A nanobody against 3-oxoacyl-[acyl-carrier-protein] reductase

The starting design is a nanobody that lays its CDR3 loop along a strand and the neighboring helices of Rotaria sordida 3-oxoacyl-[acyl-carrier-protein] reductase. The structures and binding effects described here may be plausible, but all are computed, not measured.

Target sequence: MSRNALVTGAARGIGRAIALHLARDGLNVAVNDIKRSSSGLNKVHQEIEKMGRKSVAITADVSVDKEVETMMQNAAKELGSLDVVVANAGIAQVKPIVDITTEDWDKIFAVNTRGVFL

Starting nanobody: QVQLQESGGGLVQPGGSLRLSCTASESISSFERVGWYRQISGKERELVARIENADGSTDYSDSVKGRFTITRDNTKNTVYLQMNSLKRGDTAVYYCNALRITGPVIRSIWGQGTQVTVSS

The predicted pose of the binder on its target:
Amino acid sequence: MSRNALVTGAARGIGRAIALHLARDGLNVAVNDIKRSSSGLNKVHQEIEKMGRKSVAITADVSVDKEVETMMQNAAKELGSLDVVVANAGIAQVKPIVDITTEDWDKIFAVNTRGVFL
Amino acid sequence: QVQLQESGGGLVQPGGSLRLSCTASESISSFERVGWYRQISGKERELVARIENADGSTDYSDSVKGRFTITRDNTKNTVYLQMNSLKRGDTAVYYCNALRITGPVIRSIWGQGTQVTVSS
């Protein structure tokens, strides 16, 4: 049974490693980074798909509340649901997200020092 | 929902030729790039060839340069891979891939794959 994850700050470094590891563990993984990192982000997205998992890349500035909200909606829409969020990108605060994702929020895989999505 | 359909795979002798087709369910010009990947048994998918929508530029893996040619026909919403001088090492499942960017969302679309077998 596949679960769906979102990893922020995933174009390189630790975020990239987490995203690829989750995909190897059998999760579908949406990956996020800022727009200027879209080339590296797309490479990670395609690596996940080459493993046979569903993926999508979403550019967003996670310091901007509206962009985080839209990102959460897009990730849930593209994957069908969202079970795990890894807030790797240094998000200071995360606002509650749309209802469609709350049903899959019972498992938070990893979160840095920020709040939990609803 | 965008779909990609591959065709043209089959059995061919070494030195032979095949042409693969990838037909999209909507305008091929709406994608940022379209390409071909292959999966040799026991290995991960690898890039074979791709074509950029904006300028028509192409990129090929070193193993196929000079033997394979990617082209597109926008009127048929189809991308072709002409494969000449085929070798046993080219045996693989070949996948069409298209990249679409819609606002902040970057998404890949994959076909189901078509088998190419090079054997005598």

Numbering is sequential along each chain, not by an antibody scheme. In CDR3, Pro104 and Ile106 form backbone hydrogen bonds with target strand residues Thr59 and Ala57. On the target's helices, binder Leu99 rests against Asn42, Val105 against Asn74 and Glu78, and Arg107 forms a salt bridge with Glu78. Binder Ser108 and framework Trp110 hydrogen-bond to target Glu49, while framework Arg45 leans on target Lys50. Every swap is made in the binder's running best.

Round 1. Are histidine in place of Asn97 and isoleucine in place of Val105 likely to hurt the interaction? Result: Yes, they likely hurt it. In CDR3, Asn97 has no lasting target contact, while Val105 nestles against target Asn74 and Glu78. The variant has no reliable modelled placement, and neither swap can be blamed individually.

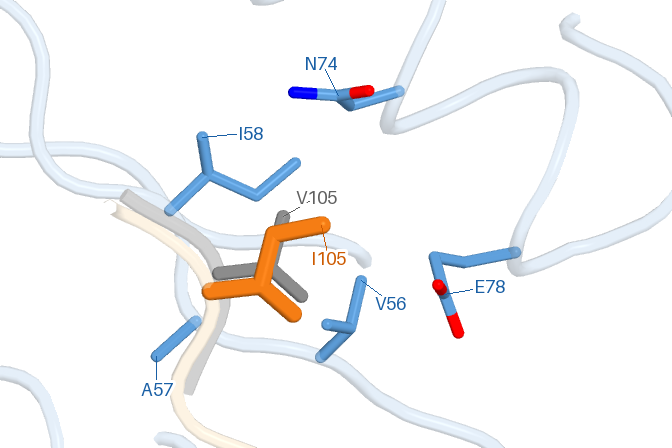
Isoleucine replaces Val105 near target Asn74 and Glu78, with the old side chain gray, the new one orange and target residues blue. In every panel, a dashed line is a polar contact in that particular model; the text goes by what most predictions agree on, which may be fewer bonds.

Round 2. Does tyrosine in place of Ile106 weaken or strengthen the association? Result: It is predicted to weaken it. Isoleucine lies against target Ala57 and pairs with its backbone. The larger ring may be hard to accommodate in this version of the loop, but no dependable pose emerges to show why.

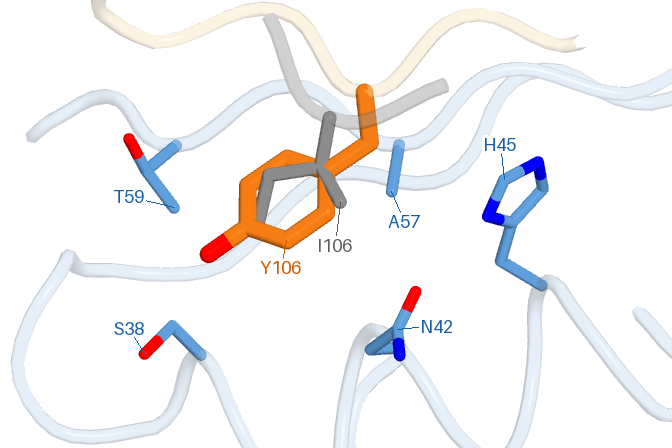
Tyrosine replaces Ile106 near target Ser38, Asn42 and Ala57.

Round 3. Imagine tyrosine in place of Pro104. How would affinity compare? Result: Predicted affinity is lower. Proline bonds to target Thr59 through its backbone, whereas the variant's position is uncertain. Proline's ring restricts backbone rotation, so losing it may loosen the loop.

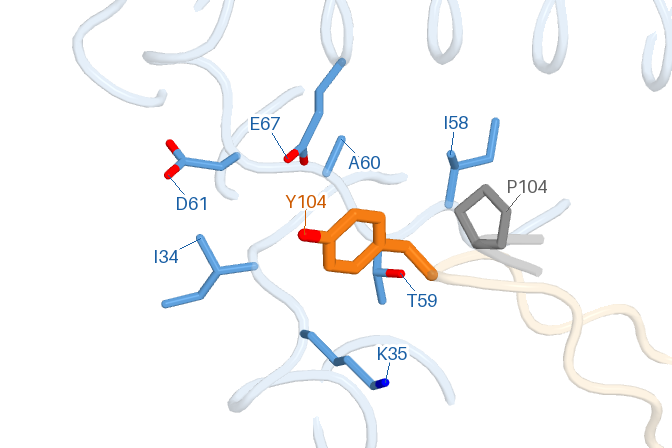
Tyrosine replaces Pro104 near target Ile58 and Thr59, with the variant overlaid on the earlier design's pose.

Round 4. Would tyrosine in place of Ile106, together with glycine in place of Ser108, hurt the interaction? Result: No, they should help greatly, and both enter the running best. Tyr106 keeps the backbone bond to target Ala57, packs against Ser38, Asn42 and Ala57, and hydrogen-bonds to Ser38. Gly108 gives up serine's bond to target Glu49, only grazing it and His45, and Pro104 loses one bond to target Thr59. Since tyrosine alone fares worse in round 2, glycine's small size or flexibility may let the ring settle. Glycine alone is untested.

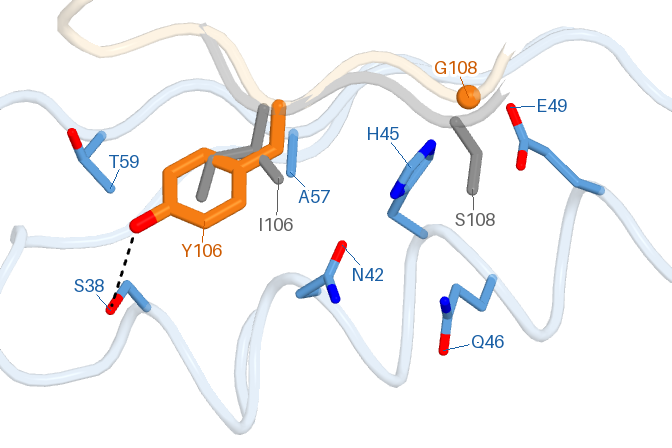
Tyrosine replaces Ile106 and glycine replaces Ser108 near target Ser38, Asn42, Glu49 and Ala57.

Round 5. Does lysine in place of Arg100 weaken or strengthen the association? Result: It is predicted to strengthen it, and Lys100 is carried forward. Neither positively charged side chain holds a target contact from this CDR3 position, so the contacts do not explain the gain.

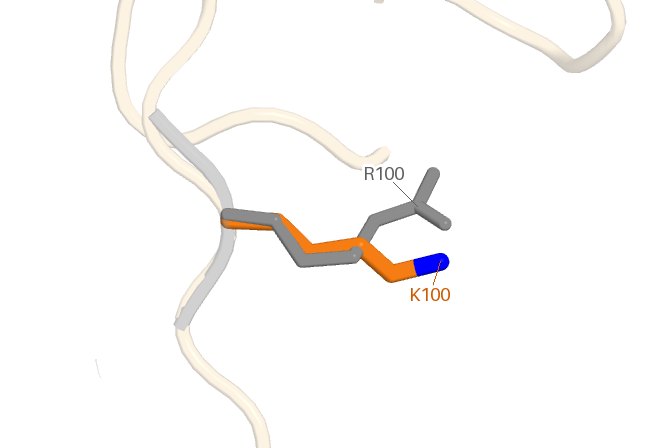
Lysine replaces Arg100, with no target residue close enough to draw.

Round 6. Imagine a version differing only by methionine in place of Pro104. How would affinity compare? Result: Predicted affinity is much lower. Proline's backbone pairing with target Thr59 gives way to an unresolved binding position. As with tyrosine here, lost loop stiffness is a possible cause.

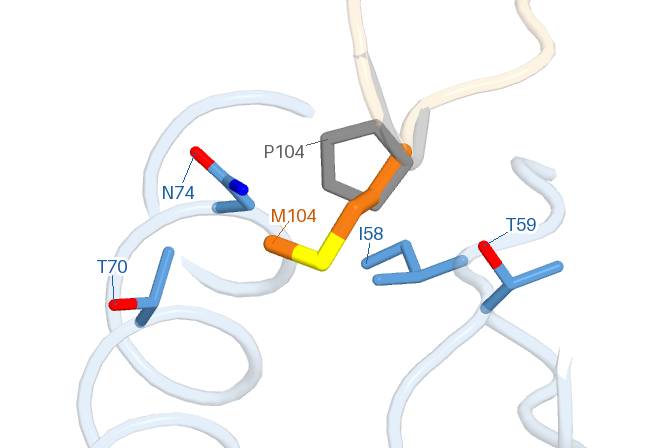
Methionine replaces Pro104 near target Ile58, Thr59 and Asn74.

Round 7. Is methionine in place of Tyr106 likely to hurt the interaction? Result: Yes, it likely does. Methionine retains the backbone bond to target Ala57 and still touches Ala57 and Ser38, but loses the Ser38 hydrogen bond and the packing on Asn42. A flexible chain seems a poor substitute for a broad ring.

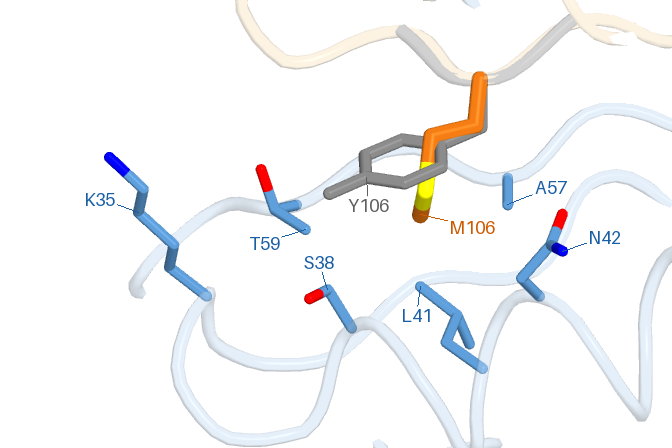
Methionine replaces Tyr106 near target Ser38, Asn42 and Ala57.

Round 8. Do threonine in place of Pro104 and serine in place of Tyr106 weaken or strengthen the association? Result: They are predicted to weaken it greatly. Both backbone bonds to the target strand survive. Ser106 hydrogen-bonds to target Asn42 but loses tyrosine's packing and Ser38 bond, and Leu99 also stops packing on Asn42. New bonds from Arg33 to target Gln46 and Gly108 to target Glu49 apparently cannot compensate, though the two swaps' effects cannot be separated.

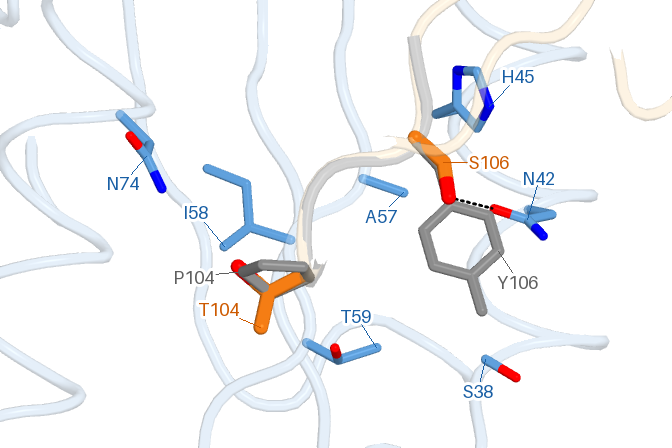
Threonine replaces Pro104 and serine replaces Tyr106 near target Asn42, Ala57 and Thr59.

Round 9. With histidine in place of Tyr106, how would affinity compare? Result: Predicted affinity is lower. The smaller ring keeps its contacts with target Asn42 and Ala57 and adds a hydrogen bond to Asn42, while framework Tyr37 gains one to target Gln46. Contact with target Ser38 disappears, suggesting that tyrosine's reach matters.

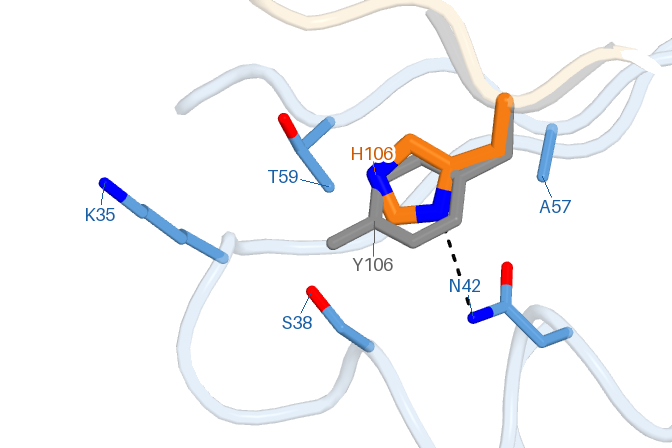
Histidine replaces Tyr106 near target Ser38, Asn42 and Ala57.

Round 10. Is isoleucine in place of Leu99 likely to hurt the interaction? Result: Yes, it likely hurts it badly. This CDR3 side chain now packs on target Gln46 instead of Asn42. Tyr106 also leaves Asn42, and Arg45 loses a backbone bond to target Lys50, although Pro104 regains a bond to target Thr59. Isoleucine branches closer to the backbone, which may disturb the fit along the helix.

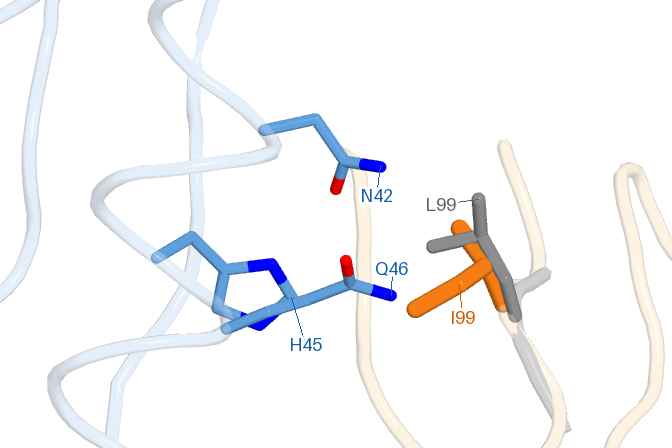
Isoleucine replaces Leu99 near target Asn42, His45 and Gln46.

Round 11. Does glutamine in place of Tyr106 weaken or strengthen the association? Result: It is predicted to weaken it sharply. No trustworthy pose remains to compare with tyrosine's hold on target Ser38, Asn42 and Ala57. Glutamine can hydrogen-bond, but probably offers too little packing surface.

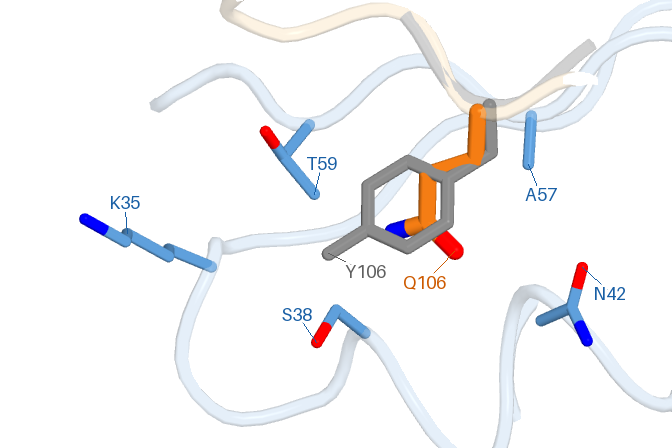
Glutamine replaces Tyr106 near target Ser38, Asn42 and Ala57.

Round 12. Imagine tyrosine in place of Val105 and phenylalanine in place of Tyr106. How would affinity compare? Result: Predicted affinity is much lower. One swap adds bulk beside target Asn74 and Glu78, and the other removes the hydroxyl available to target Ser38. Either could matter, and the variant's placement is too uncertain to say which.

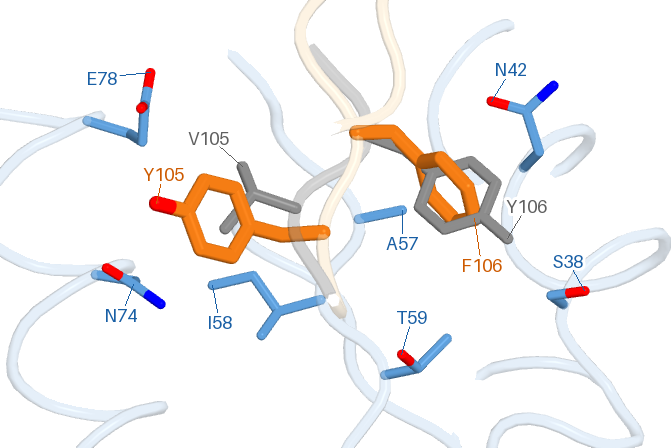
Tyrosine replaces Val105 and phenylalanine replaces Tyr106 near target Ser38, Asn42, Asn74 and Glu78, with the variant overlaid on the earlier design's pose.

Round 13. Would tyrosine in place of Arg33, together with isoleucine in place of Tyr106, hurt the interaction? Result: No, it probably stays about the same, and the running best stands. In CDR1, Arg33 only brushes target Asn42 and Gln46, whereas Tyr33 hydrogen-bonds to Gln46. Ile106 keeps the contacts with target Ala57 but loses Ser38 and Asn42, and Gly108 gains a backbone bond to target His45. Gains and losses may cancel.

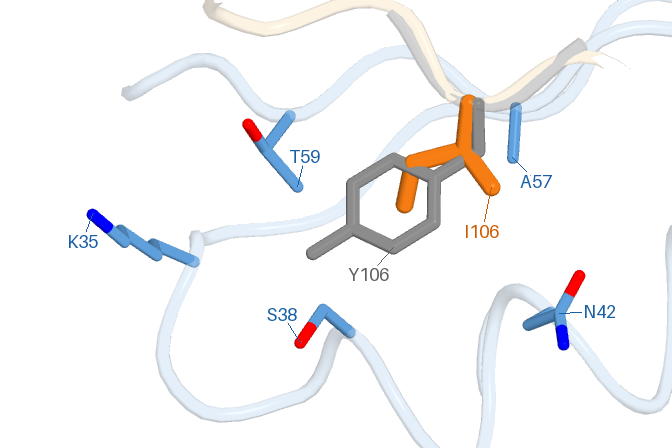
Isoleucine replaces Tyr106 near target Ser38, Asn42 and Ala57.

Round 14. Does threonine in place of Val105 weaken or strengthen the association? Result: It is predicted to weaken it. Threonine is similar in shape but trades a methyl for a hydroxyl, and only skims target Asn74, Glu78 and the nearby strand. Although Pro104 regains a bond to target Thr59, this spot appears to prefer valine's nonpolar packing.

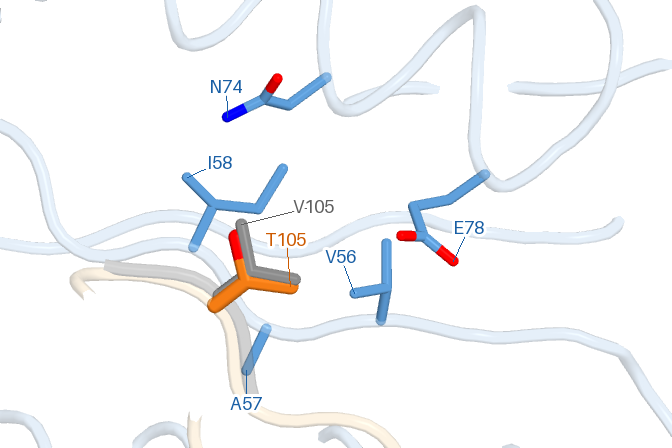
Threonine replaces Val105 near target Ile58, Asn74 and Glu78.

Round 15. Imagine tyrosine in place of Arg33 as the only swap. How would affinity compare? Result: Predicted affinity is higher, and Tyr33 joins the running best. Arginine's glancing contacts become hydrogen bonds to target Asn42 and Gln46, whose amides suit a hydroxyl that can both donate and accept. Tyr106 keeps its packing, though no longer its bond to target Ser38. Round 13 differs only by having Ile106, so the comparison also favors tyrosine there.

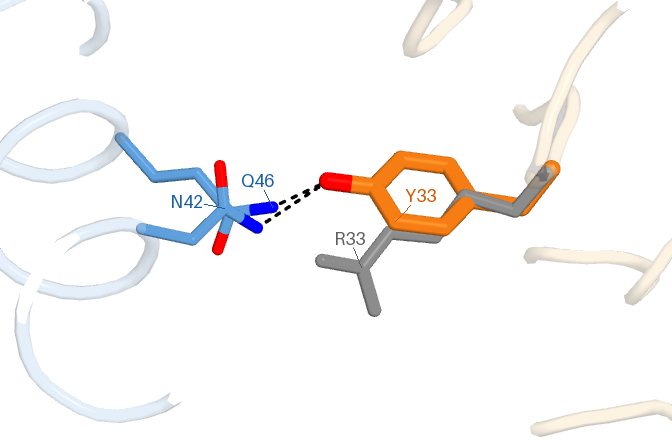
Tyrosine replaces Arg33 near target Asn42 and Gln46.

Round 16. Are isoleucine in place of Leu99 and leucine in place of Tyr106 likely to hurt the interaction? Result: Yes, likely by a wide margin. Both original residues press on target Asn42, and the variant finds no convincing pose. Ile99 is already costly alone in round 10, so Leu106's share is unclear.

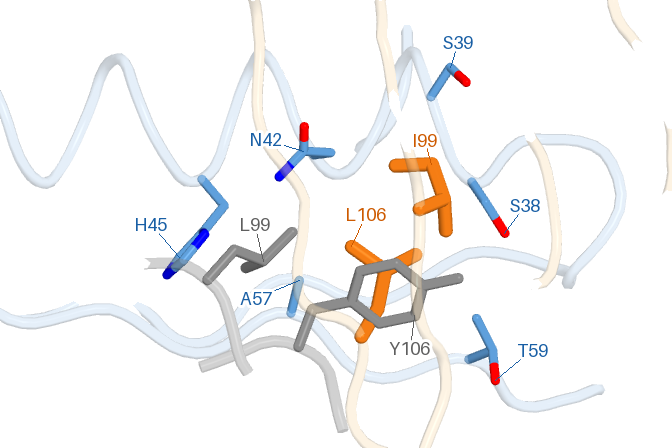
Isoleucine replaces Leu99 and leucine replaces Tyr106 near target Ser38, Asn42 and Ala57.

Round 17. Does glycine in place of Leu99 weaken or strengthen the association? Result: It is predicted to weaken it greatly. Without a side chain, this position loses its contact with target Asn42, and Tyr33 loses both hydrogen bonds. Tyr106 leaves target Ser38, instead packing on His45 and bonding to Gln46. Leucine seems to help hold both tyrosines in register with the helix.

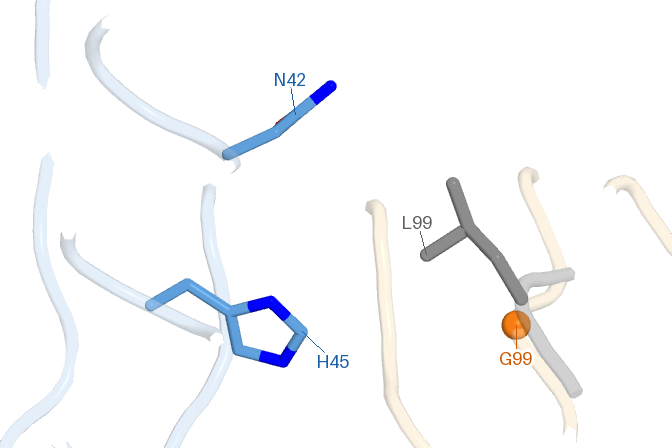
Glycine replaces Leu99 near target Asn42 and His45.

The overall best is the round 15 design, carrying Tyr33, Lys100, Tyr106 and Gly108. It has a confidently modelled interface and is predicted to bind far better than the start.

Final nanobody: QVQLQESGGGLVQPGGSLRLSCTASESISSFEYVGWYRQISGKERELVARIENADGSTDYSDSVKGRFTITRDNTKNTVYLQMNSLKRGDTAVYYCNALKITGPVYRGIWGQGTQVTVSS

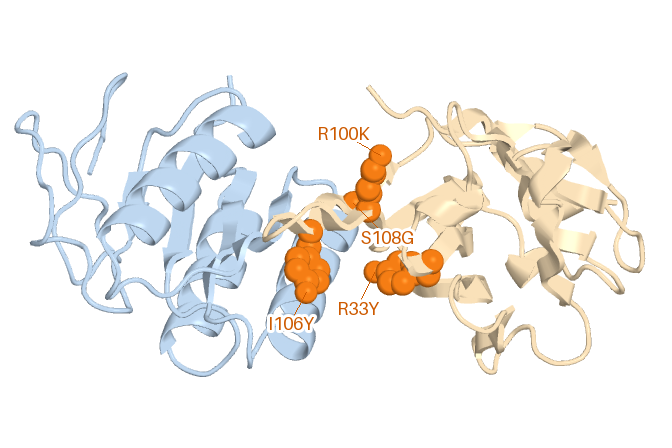
The final complex is shown with the target pale blue, the binder pale orange and side chains that differ from the start as orange spheres.

For this target, the predictions favor a CDR3 that pairs its backbone with the strand at Ala57 and Thr59, with proline at binder position 104 and compact, nonpolar valine at 105 against target Asn74 and Glu78. They favor surrounding target Asn42 with three binder side chains: leucine at 99, a tyrosine at 106 that also covers target Ser38 and Ala57, and a tyrosine at 33 that hydrogen-bonds to target Asn42 and Gln46. Tyr106 pays off in the company of Gly108, whose backbone bonds to target His45, and lysine is preferred at 100 for reasons unknown.

The framework completes the modelled interface, with Trp110 on target Glu49, Tyr37 and Arg45 on target Lys50, and Glu44 on target Met51, though Glu44 also sits near the like charge of target Glu47. The predictions argue against replacing Pro104, making position 105 polar, shortening Leu99 or branching it nearer the backbone, and trading Tyr106 for a smaller or more flexible side chain. New hydrogen bonds do not rescue the variants that give up packing around target Ser38 and Asn42 enough to make any of them a predicted improvement.